# Reshaping a nanobody against mitochondrial elongation factor Ts

The target, from Dictyostelium discoideum: PTELVVQLRKKTQSPVQECKKALQASNNDMDGAIKWLLEKGKATAEKLKSRVSAEGIISVLVDSGSGKAVILEMNSETDFVSRGDIFRNLARDISKATLSNPISGGKLAENGILELDPTQVENIYPIKINITNEDGVAEEMTIKDSIVRIVSKLRENIVIRRASFIQPLNNNNNNSKSYISSYAHDSTSEKKDVGRLGSIVQFEYQGDCNNMNSLKEFANQLAIHIVSNSPSVVTVNDIPSSVLEECKNNNKNPESLYDDMVLYEQSYMYSPDHSVKQYLEILSEKLGIKNLSVKTFRRYAIGETAERV

The starting nanobody: QLQLVESGGGLVQAGGSMRLSCAASGTFSEYAMGWHRQAPGKQRELVARIFSGSTDYDDSVKGRFTISRDNTKNTVYLQMNSLKVEDTAVYYCAAGEYFGYDSLEEYDYWGQGTQVTVSS

The predicted pose of the binder on its target:
Amino acid sequence: PTELVVQLRKKTQSPVQECKKALQASNNDMDGAIKWLLEKGKATAEKLKSRVSAEGIISVLVDSGSGKAVILEMNSETDFVSRGDIFRNLARDISKATLSNPISGGKLAENGILELDPTQVENIYPIKINITNEDGVAEEMTIKDSIVRIVSKLRENIVIRRASFIQPLNNNNNNSKSYISSYAHDSTSEKKDVGRLGSIVQFEYQGDCNNMNSLKEFANQLAIHIVSNSPSVVTVNDIPSSVLEECKNNNKNPESLYDDMVLYEQSYMYSPDHSVKQYLEILSEKLGIKNLSVKTFRRYAIGETAERV
Amino acid sequence: QLQLVESGGGLVQAGGSMRLSCAASGTFSEYAMGWHRQAPGKQRELVARIFSGSTDYDDSVKGRFTISRDNTKNTVYLQMNSLKVEDTAVYYCAAGEYFGYDSLEEYDYWGQGTQVTVSS
């Protein structure tokens, strides 16, 4: 029994007392004990799911080979949990799974990015995927079950709040090339893949770039600019009509929105004498490419959508 | 089965510093570790906790105390700076398999405690 308790705890990461109860209830059958713990974890998750979860992290991931990227917000009840490696690594594994599996559905935003329904991330993939356990070894389980397991251990409600997905360019007809960058801001972390703020950015251009390292450096810097300057649209023409109507109804000049909302109109953080639009033109010429442009981007900050319980 | 032994307590003047250590008898990387204290006539209270790289502190010690752990030595530390007379207490190291925040019952293993006395 002691050896079985140790094995069960290692496999399930459940408290010793729960492992003992599970083995006792299952007459020391390991598979039965695992099932018993899973059922108890589901019950715990159900009890907690109504709790408000307003802390969390933003995870960003780019798959350069397939031309895909994801930005994901996962929330916990406390920042103690959200700062922990177990929570952060789960968010990374979920982001990886989202990129590794076909995604159909979601809602296409006006800037071309795909907005994912959280239930599509948790439920649309009932097949098992690889989740890294505490020993660093991949385990196969669903995203939903991995959340249930972590909720039962952490005793906090954990939710995927939202996710946005950049899809590969459909460029059979125009010879466009693409590059995607990302950034996640966390003042205590060397990694740039999880944080309290994040962005993903897709670039489009034509021609052969004469210095890919310079393009990559700029792309990373623009992702940082987006986190810092909080634009919501790429160009003036992308401003939603409802926002323009509200501005007019409040007797405000629409141009008052540009520095706040419009990426291309913002002063570029790394070359403040130029707007982002102007700098893209300068860089296009320097790199020997044409029409370097931002196709789409997404920026997340923890707590900006806390109403979506 | 996990045994915890505290060390490093003693007498210190107000404004001084002290470092407590808690050695564990085995691998503790999967446990939440905490320091608690109990002043005379008062209930035991959580001072600091650490799990999975995350730390948390009671408001009365924020900015003055730092919890850390060394998994290769199976040891957790409490660095106490800018000590005040009201920090006088027996300090206990605790380990929990369960991450409840509200109850002493959620820590499965406790040390014997080490006295910290801060004189004015």
């Amino acid at each position: 029994p002691t050896e079985l308790v140790v094995q069960l705890r290692k496999k399930t990461q459940s408290p010793v007392q729960e492992c003992k109860k599970a083995l006792q209830a299952s007459n020391n059958d390991m598979d039965g004990a695992i099932k018993w713990l899973l059922e108890k974890g589901k019950a715990t998750a159900e009890k907690l799911k109504s709790r408000v979860s307003a802390e969390g992290i933003i995870s960003v991931l780019v798959d350069s080979g397939s031309g895909k990227a994801v930005i994901l917000e996962m929330n916990s009840e406390t920042d103690f949990v959200s700062r922990g490696d177990i929570f952060r690594n789960l968010a990374r594994d979920i982001s990886k799974a989202t990129l590794s599996n076909p995604i159909s559905g979601g809602k296409l935003a006006e800037n071309g990015i795909l907005e994912l329904d959280p239930t599509q991330v948790e439920n649309i993939y009932p097949i098992k995927i690889n989740i890294t356990n505490e020993d660093g070894v991949a385990e196969e389980m669903t995203i939903k079950d991995s959340i249930v397991r972590i909720v039962s251990k952490l005793r906090e409600n954990i939710v995927i709040r939202r996710a946005s997905f950049i899809q590969p360019l459909n460029n059979n007809n125009n010879n466009s090339k693409s590059y995607i960058s990302s950034y996640a801001h966390d003042s205590t972390s060397e990694k740039k893949d999880v944080g309290r703020l994040g962005s993903i950015v897709q670039f489009e251009y034509q021609g052969d770039c004469n210095n890919m390292n310079s393009l990559k450096e700029f792309a990373n810097q623009l992702a940082i600019h987006i986190v810092s300057n909080s634009p919501s649209v790429v160009t003036v023409n992308d401003i939603p009509s409802s926002v323009l109507e509200e501005c007019k109804n409040n007797n405000k000049n629409p141009e008052s929105l540009y520095d706040d909302m419009v990426l291309y109109e913002q002063s570029y953080m790394y070359s403040p004498d130029h707007s982002v639009k102007q700098y893209l033109e300068i860089l296009s010429e320097k790199l020997g490419i044409k029409n370097l442009s931002v196709k789409t981007f997404r920026r997340y900050a923890i707590g900006e959508t806390a109403e979506r319980v | 089965q996990l045994q915890l032994v505290e060390s490093g307590g003693g007498l210190v003047q107000a404004g001084g510093s002290m470092r407590l250590s808690c050695a564990a008898s085995g691998t503790f990387s999967e446990y939440a570790m905490g320091w608690h204290r109990q002043a005379p006539g008062k209930q035991r209270e959580l001072v600091a906790r650490i799990f999975s790289g995350s730390t948390d502190y009671d408001d009365s010690v924020k900015g003055r105390f730092t919890i850390s752990r060394d998994n290769t030595k199976n040891t957790v530390y409490l660095q106490m700076n800018s000590l005040k007379v009201e920090d006088t207490a027996v300090y206990y190291c605790a380990a929990g398999e369960y991450f409840g925040y509200d109850s002493l019952e959620e820590y499965d293993y406790w040390g014997q405690g080490t006295q910290v006395t801060v004189s004015s």

Numbering is sequential along each chain and follows no antibody scheme. All structures and binding outcomes were computed, and none was measured.

The site was largely helical. The binder's CDR2 loop met the target's hydrophobic Phe80, Ile86 and Leu154 and hydrogen-bonded along Arg83 to Ile86. CDR3 reached the target's Pro15, Val16, Leu154 and Arg155. Each candidate was built on the running best, initially the starting nanobody.

## Phenylalanine 51 to methionine, tyrosine 107 to tryptophan

In CDR2, Phe51 lay against target Phe80, Ile86, Lys153 and Leu154, while Tyr107 in CDR3 had no lasting contact. The candidate was predicted to bind less strongly than the running best and was dropped. It could not be placed reliably, so contacts offered no explanation.

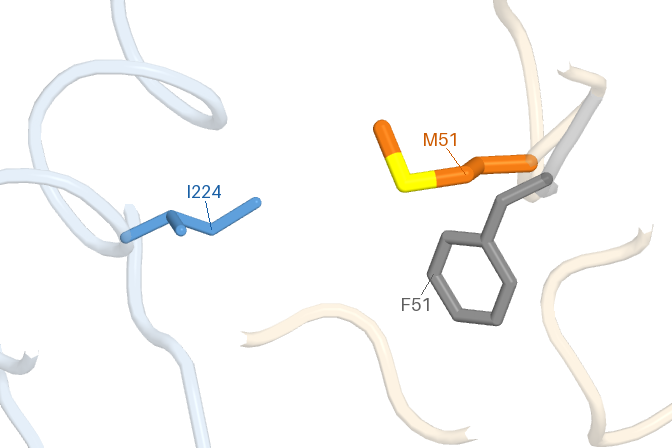
Phenylalanine 51 to methionine with target Ile224, the old binder overlaid on the new pose (old side chain gray, new orange, target blue). In every panel, a dashed line is a polar contact in that particular model; the text follows the consensus of the predictions, so the two can differ.

## Phenylalanine 51 to tyrosine, leucine 104 to glycine, glutamate 105 to tyrosine

These swaps added a hydroxyl to the same packed ring and altered two CDR3 residues outside the interface. The computed effect on binding was roughly neutral, and the starting design stayed. Tyr51 kept the packing and hydrogen-bonded to target Lys153, without evident net benefit.

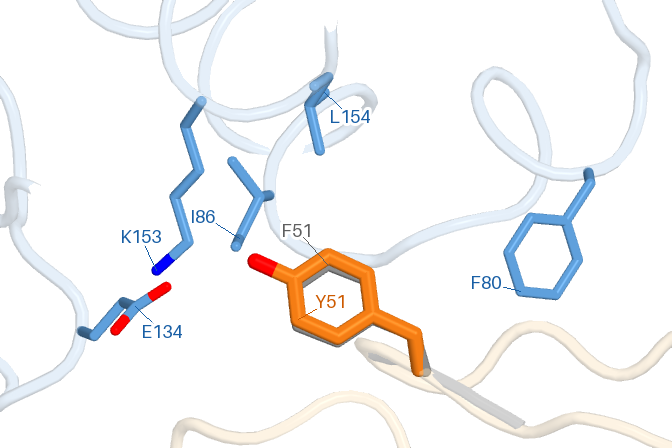
Phenylalanine 51 to tyrosine, with target Phe80, Ile86, Lys153 and Leu154.

## Phenylalanine 51 to valine

A small, branched side chain replaced the ring on the target's hydrophobic patch. In the prediction, this probably made the nanobody bind worse, and it was set aside. No dependable pose emerged, though valine may have been too short to span the patch.

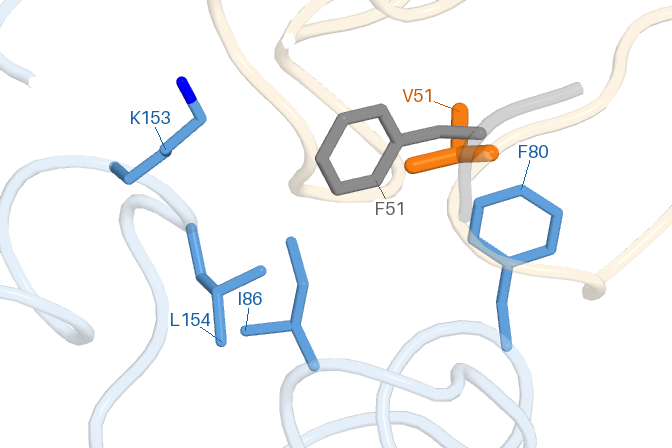
Phenylalanine 51 to valine, with target Phe80, Ile86, Lys153 and Leu154.

## Alanine 32 to valine, phenylalanine 51 to methionine

Methionine again replaced the ring, now alongside a swap at CDR1's Ala32, which lacked a steady partner. This candidate was predicted to bind far more strongly and became the running best.

Val32 reached target Phe80, and Met51 lay against Phe80 and Val81. Binder Ser52 traded its side-chain bonds to the target backbone for one to the Asp85 side chain. Methionine had fared poorly earlier, so joint packing with valine may have mattered, although neither swap was tested alone.

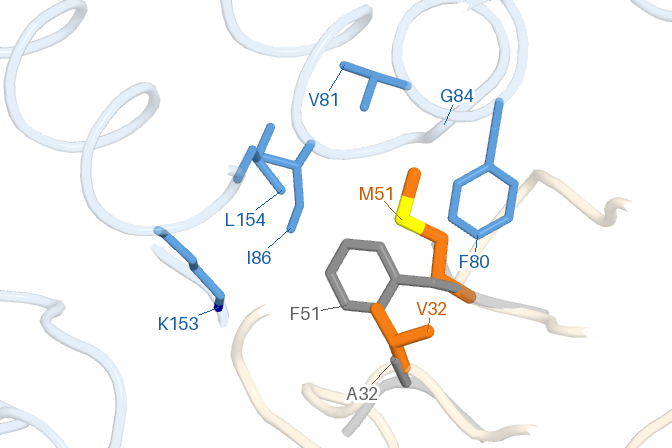
Alanine 32 to valine and phenylalanine 51 to methionine, with target Phe80, Val81 and Ile86.

## Methionine 51 to leucine, glutamate 97 to tryptophan, tyrosine 98 to lysine, aspartate 108 to leucine

Met51 touched target Phe80 and Val81. In CDR3, Glu97 bonded to the target's Val16 backbone, Tyr98 bonded to its Glu18, and Asp108 rested on its Gln17. The predicted effect was strongly unfavorable, and the swaps were discarded. No trustworthy pose resulted, leaving lost hydrogen bonds as only a possible cause.

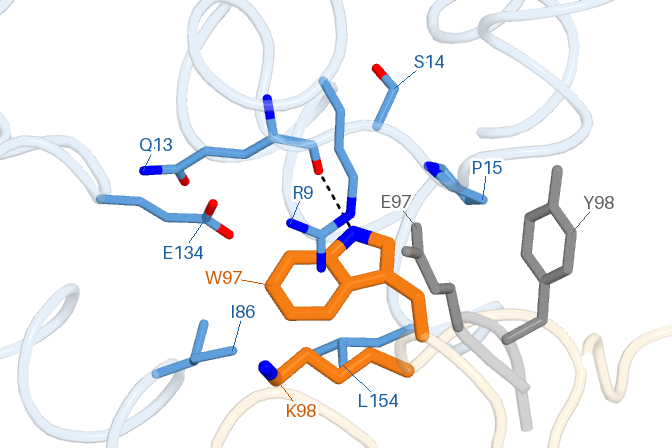
Glutamate 97 to tryptophan and tyrosine 98 to lysine, with target Arg9, Pro15 and Leu154.

## Valine 32 to alanine, glycine 96 to aspartate

Val32 packed against target Phe80, whereas Gly96 in CDR3 had no stable contact. The swaps made the modelled nanobody bind worse and were not kept. Neither new residue engaged the target, and binder Asp108 left target Gln17. This supported a role for valine beside Met51, though aspartate could also have disturbed CDR3.

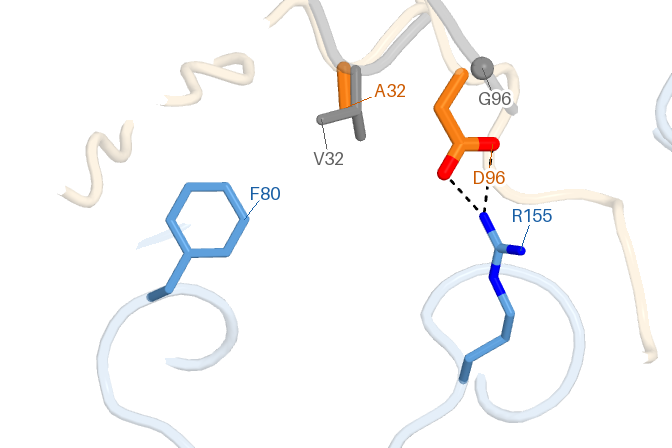
Valine 32 to alanine and glycine 96 to aspartate, with target Phe80 and Arg155.

## Arginine 49 to lysine, serine 52 to glycine, glycine 53 to tryptophan, glutamate 97 to aspartate, aspartate 108 to leucine

In CDR2, Arg49 touched target Phe80, Ser52 bonded to Asp85, and Gly53 grazed Arg83 to Asp85. Glu97 and Asp108 together covered target Pro15 to Gln17. The candidate was predicted to bind far less strongly and was rejected. With so many swaps and an unresolved pose, no single cause could be identified.

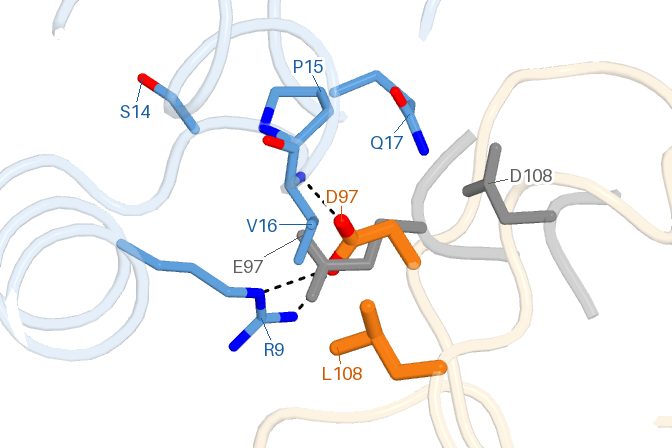
Glutamate 97 to aspartate and aspartate 108 to leucine, with target Pro15, Val16 and Gln17.

## Valine 32 to alanine, methionine 51 to phenylalanine, phenylalanine 99 to isoleucine, leucine 104 to glycine, glutamate 105 to tyrosine

Val32 and Met51, both on target Phe80, reverted to the starting residues. In CDR3, Phe99 touched target Phe80 and Leu154, while Leu104 and Glu105 had no regular partners. The computed effect was favorable, making this the running best.

The pose shifted. Phe51 covered target Phe80, Ile86 and Leu154, Ser52 regained its side-chain bonds to the backbone, and Ile99 only brushed target Arg155. The swaps at 104 and 105 still made no contact and had appeared in a neutral candidate, so removing the ring at 99 may have let the binder settle better.

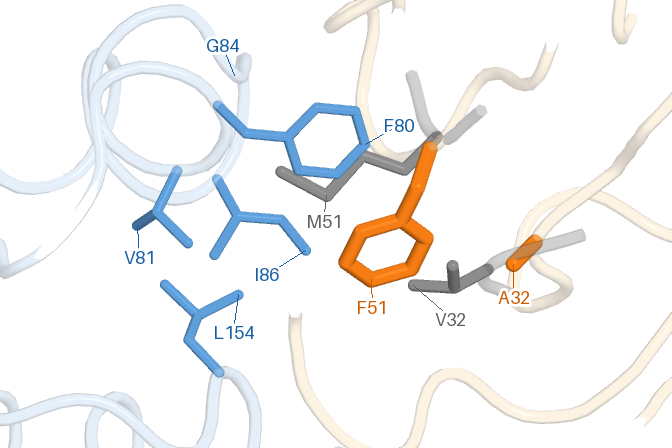
Methionine 51 to phenylalanine and valine 32 to alanine, with target Phe80, Ile86 and Leu154.

## Serine 52 to methionine, isoleucine 99 to methionine

Ser52 bonded to the backbone of target Asp85 and Ile86, and Ile99 skimmed Arg155. The swaps were predicted to make the nanobody bind far worse and were dropped. Met52 lost those bonds, and Phe51 slipped off target Phe80 and Ile86. Met99 still skimmed Arg155, so the missing serine was the likelier cause.

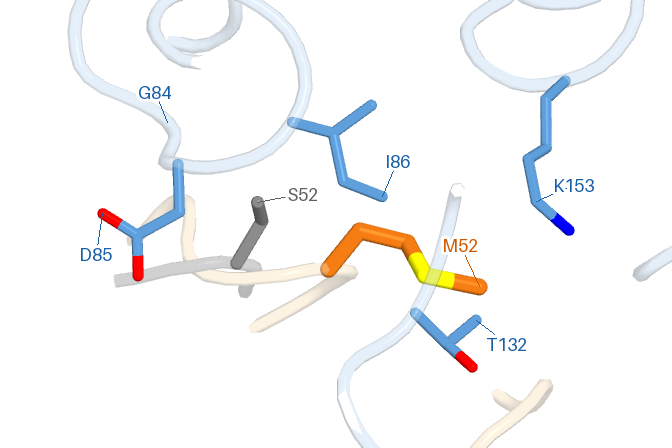
Serine 52 to methionine, with target Gly84, Asp85 and Ile86.

## Isoleucine 99 to leucine

This swap moved a branch on the side chain grazing target Arg155. The candidate was predicted to bind slightly more strongly and was carried forward. Leu99 touched just as lightly, and Phe51 lost target Ile86. Binder Glu30 no longer lay near target Glu134, perhaps easing repulsion.

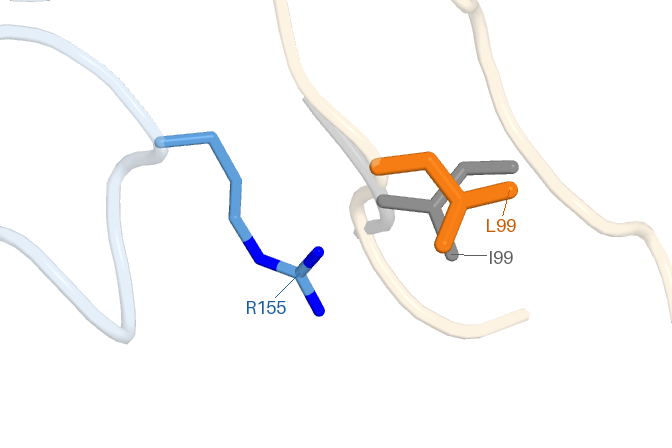
Isoleucine 99 to leucine, with target Arg155.

## Leucine 99 to methionine, aspartate 102 to proline, tyrosine 105 to tryptophan

Of these CDR3 residues, only Leu99 reached the target, lightly at Arg155. The computed effect was probably unfavorable, so the running best stood. Met99 packed against target Arg155 and Trp105 against Phe80, gains that did not explain the result. Proline may have constrained the loop.

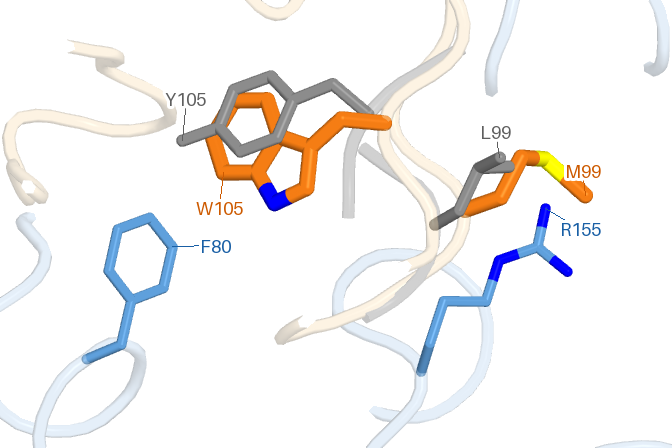
Leucine 99 to methionine and tyrosine 105 to tryptophan, with target Phe80 and Arg155.

## Phenylalanine 51 to tryptophan, leucine 99 to methionine

Phe51 rested on target Phe80 and Leu154, with Leu99 at the edge of Arg155. The pair made the modelled nanobody bind worse and was discarded. Trp51 added contact with target Ile86, while target Arg9 switched its salt bridge from binder Glu30 to Glu97. The larger ring may have displaced the loops.

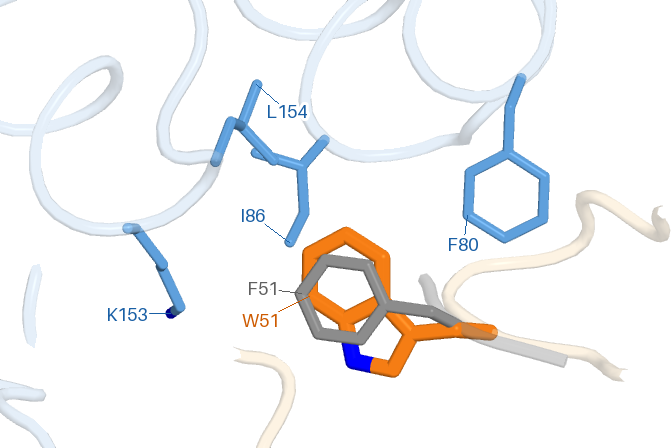
Phenylalanine 51 to tryptophan, with target Phe80, Ile86 and Leu154.

## Glutamate 30 to aspartate, leucine 99 to methionine, aspartate 102 to asparagine, tyrosine 105 to tryptophan

Glu30 in CDR1 formed a salt bridge with target Arg9, Leu99 brushed Arg155, and the other two had no steady contact. The candidate was predicted to bind more strongly and became the running best.

Asp30 kept the bridge, touched target Pro15 and bonded to the Val16 backbone. Asn102 grazed target Thr78, while Met99 and Trp105 packed as in the proline candidate. The contrast with that candidate pointed to the shorter acid at 30, asparagine instead of proline at 102, or both.

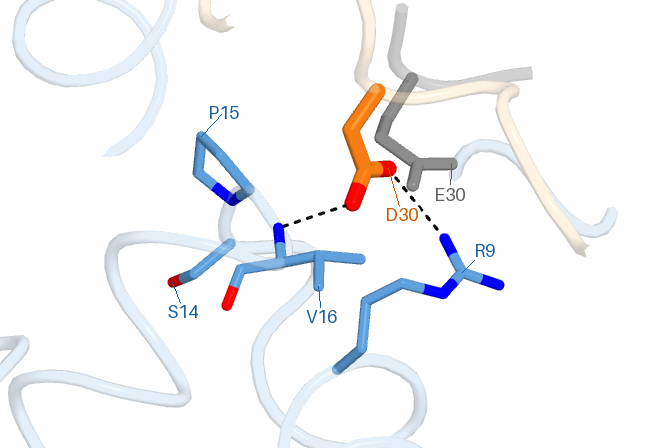
Glutamate 30 to aspartate, with target Arg9, Pro15 and Val16.

## Serine 52 to phenylalanine

A ring replaced the hydroxyl that bonded to the backbone of target Asp85 and Ile86. The predicted effect was strongly unfavorable, and serine stayed. Phe52 kept the main-chain bond to Asp85 and packed against target Ile86, Ile131 and Thr132, but binder Ser54 lost target Arg83. Extra hydrophobic contact apparently could not replace the hydroxyl's bonds.

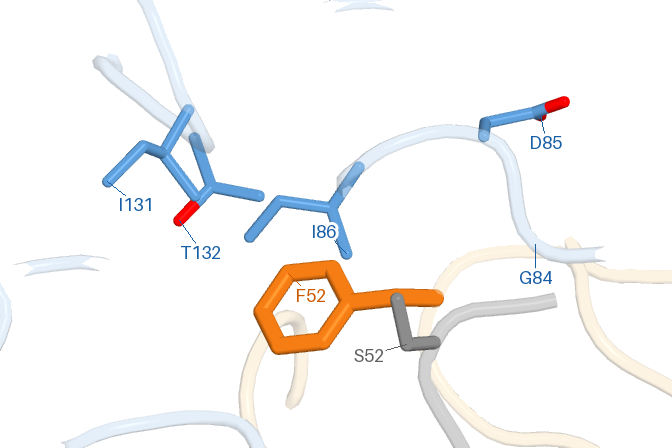
Serine 52 to phenylalanine, with target Asp85, Ile86, Ile131 and Thr132.

## What this target wants from a binder

The best design overall: QLQLVESGGGLVQAGGSMRLSCAASGTFSDYAMGWHRQAPGKQRELVARIFSGSTDYDDSVKGRFTISRDNTKNTVYLQMNSLKVEDTAVYYCAAGEYMGYNSGWEYDYWGQGTQVTVSS

It differed from the start by Asp30, Met99, Asn102, Gly104 and Trp105. It was predicted to bind far better, with moderate confidence in the modelled interface.

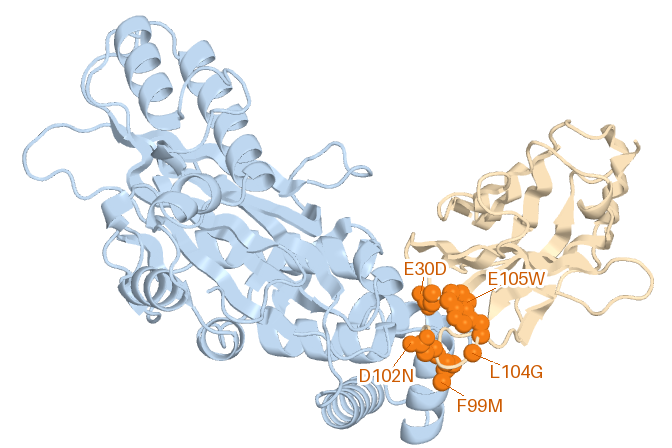
The final complex, with the target pale blue, the binder pale orange and side chains changed from the start as orange spheres.

The predictions favored serine at binder position 52, small and polar enough to bond to the target's Asp85 and Ile86 backbone, with binder Ser54 and Thr55 holding target Arg83. They also favored hydrophobic cover for target Phe80, finally supplied by Phe51, Tyr98, Tyr101 and Trp105. At 51, tyrosine appeared tolerated, and methionine did well only alongside Val32.

Around that core, the favored design paired binder Asp30 with target Arg9 and binder Glu97 with target Arg155, and carried a nonaromatic hydrophobic residue at 99. The predictions argued most clearly against bulk at 52, and more tentatively against valine or tryptophan at 51, proline at 102, and replacing several polar contacts at once.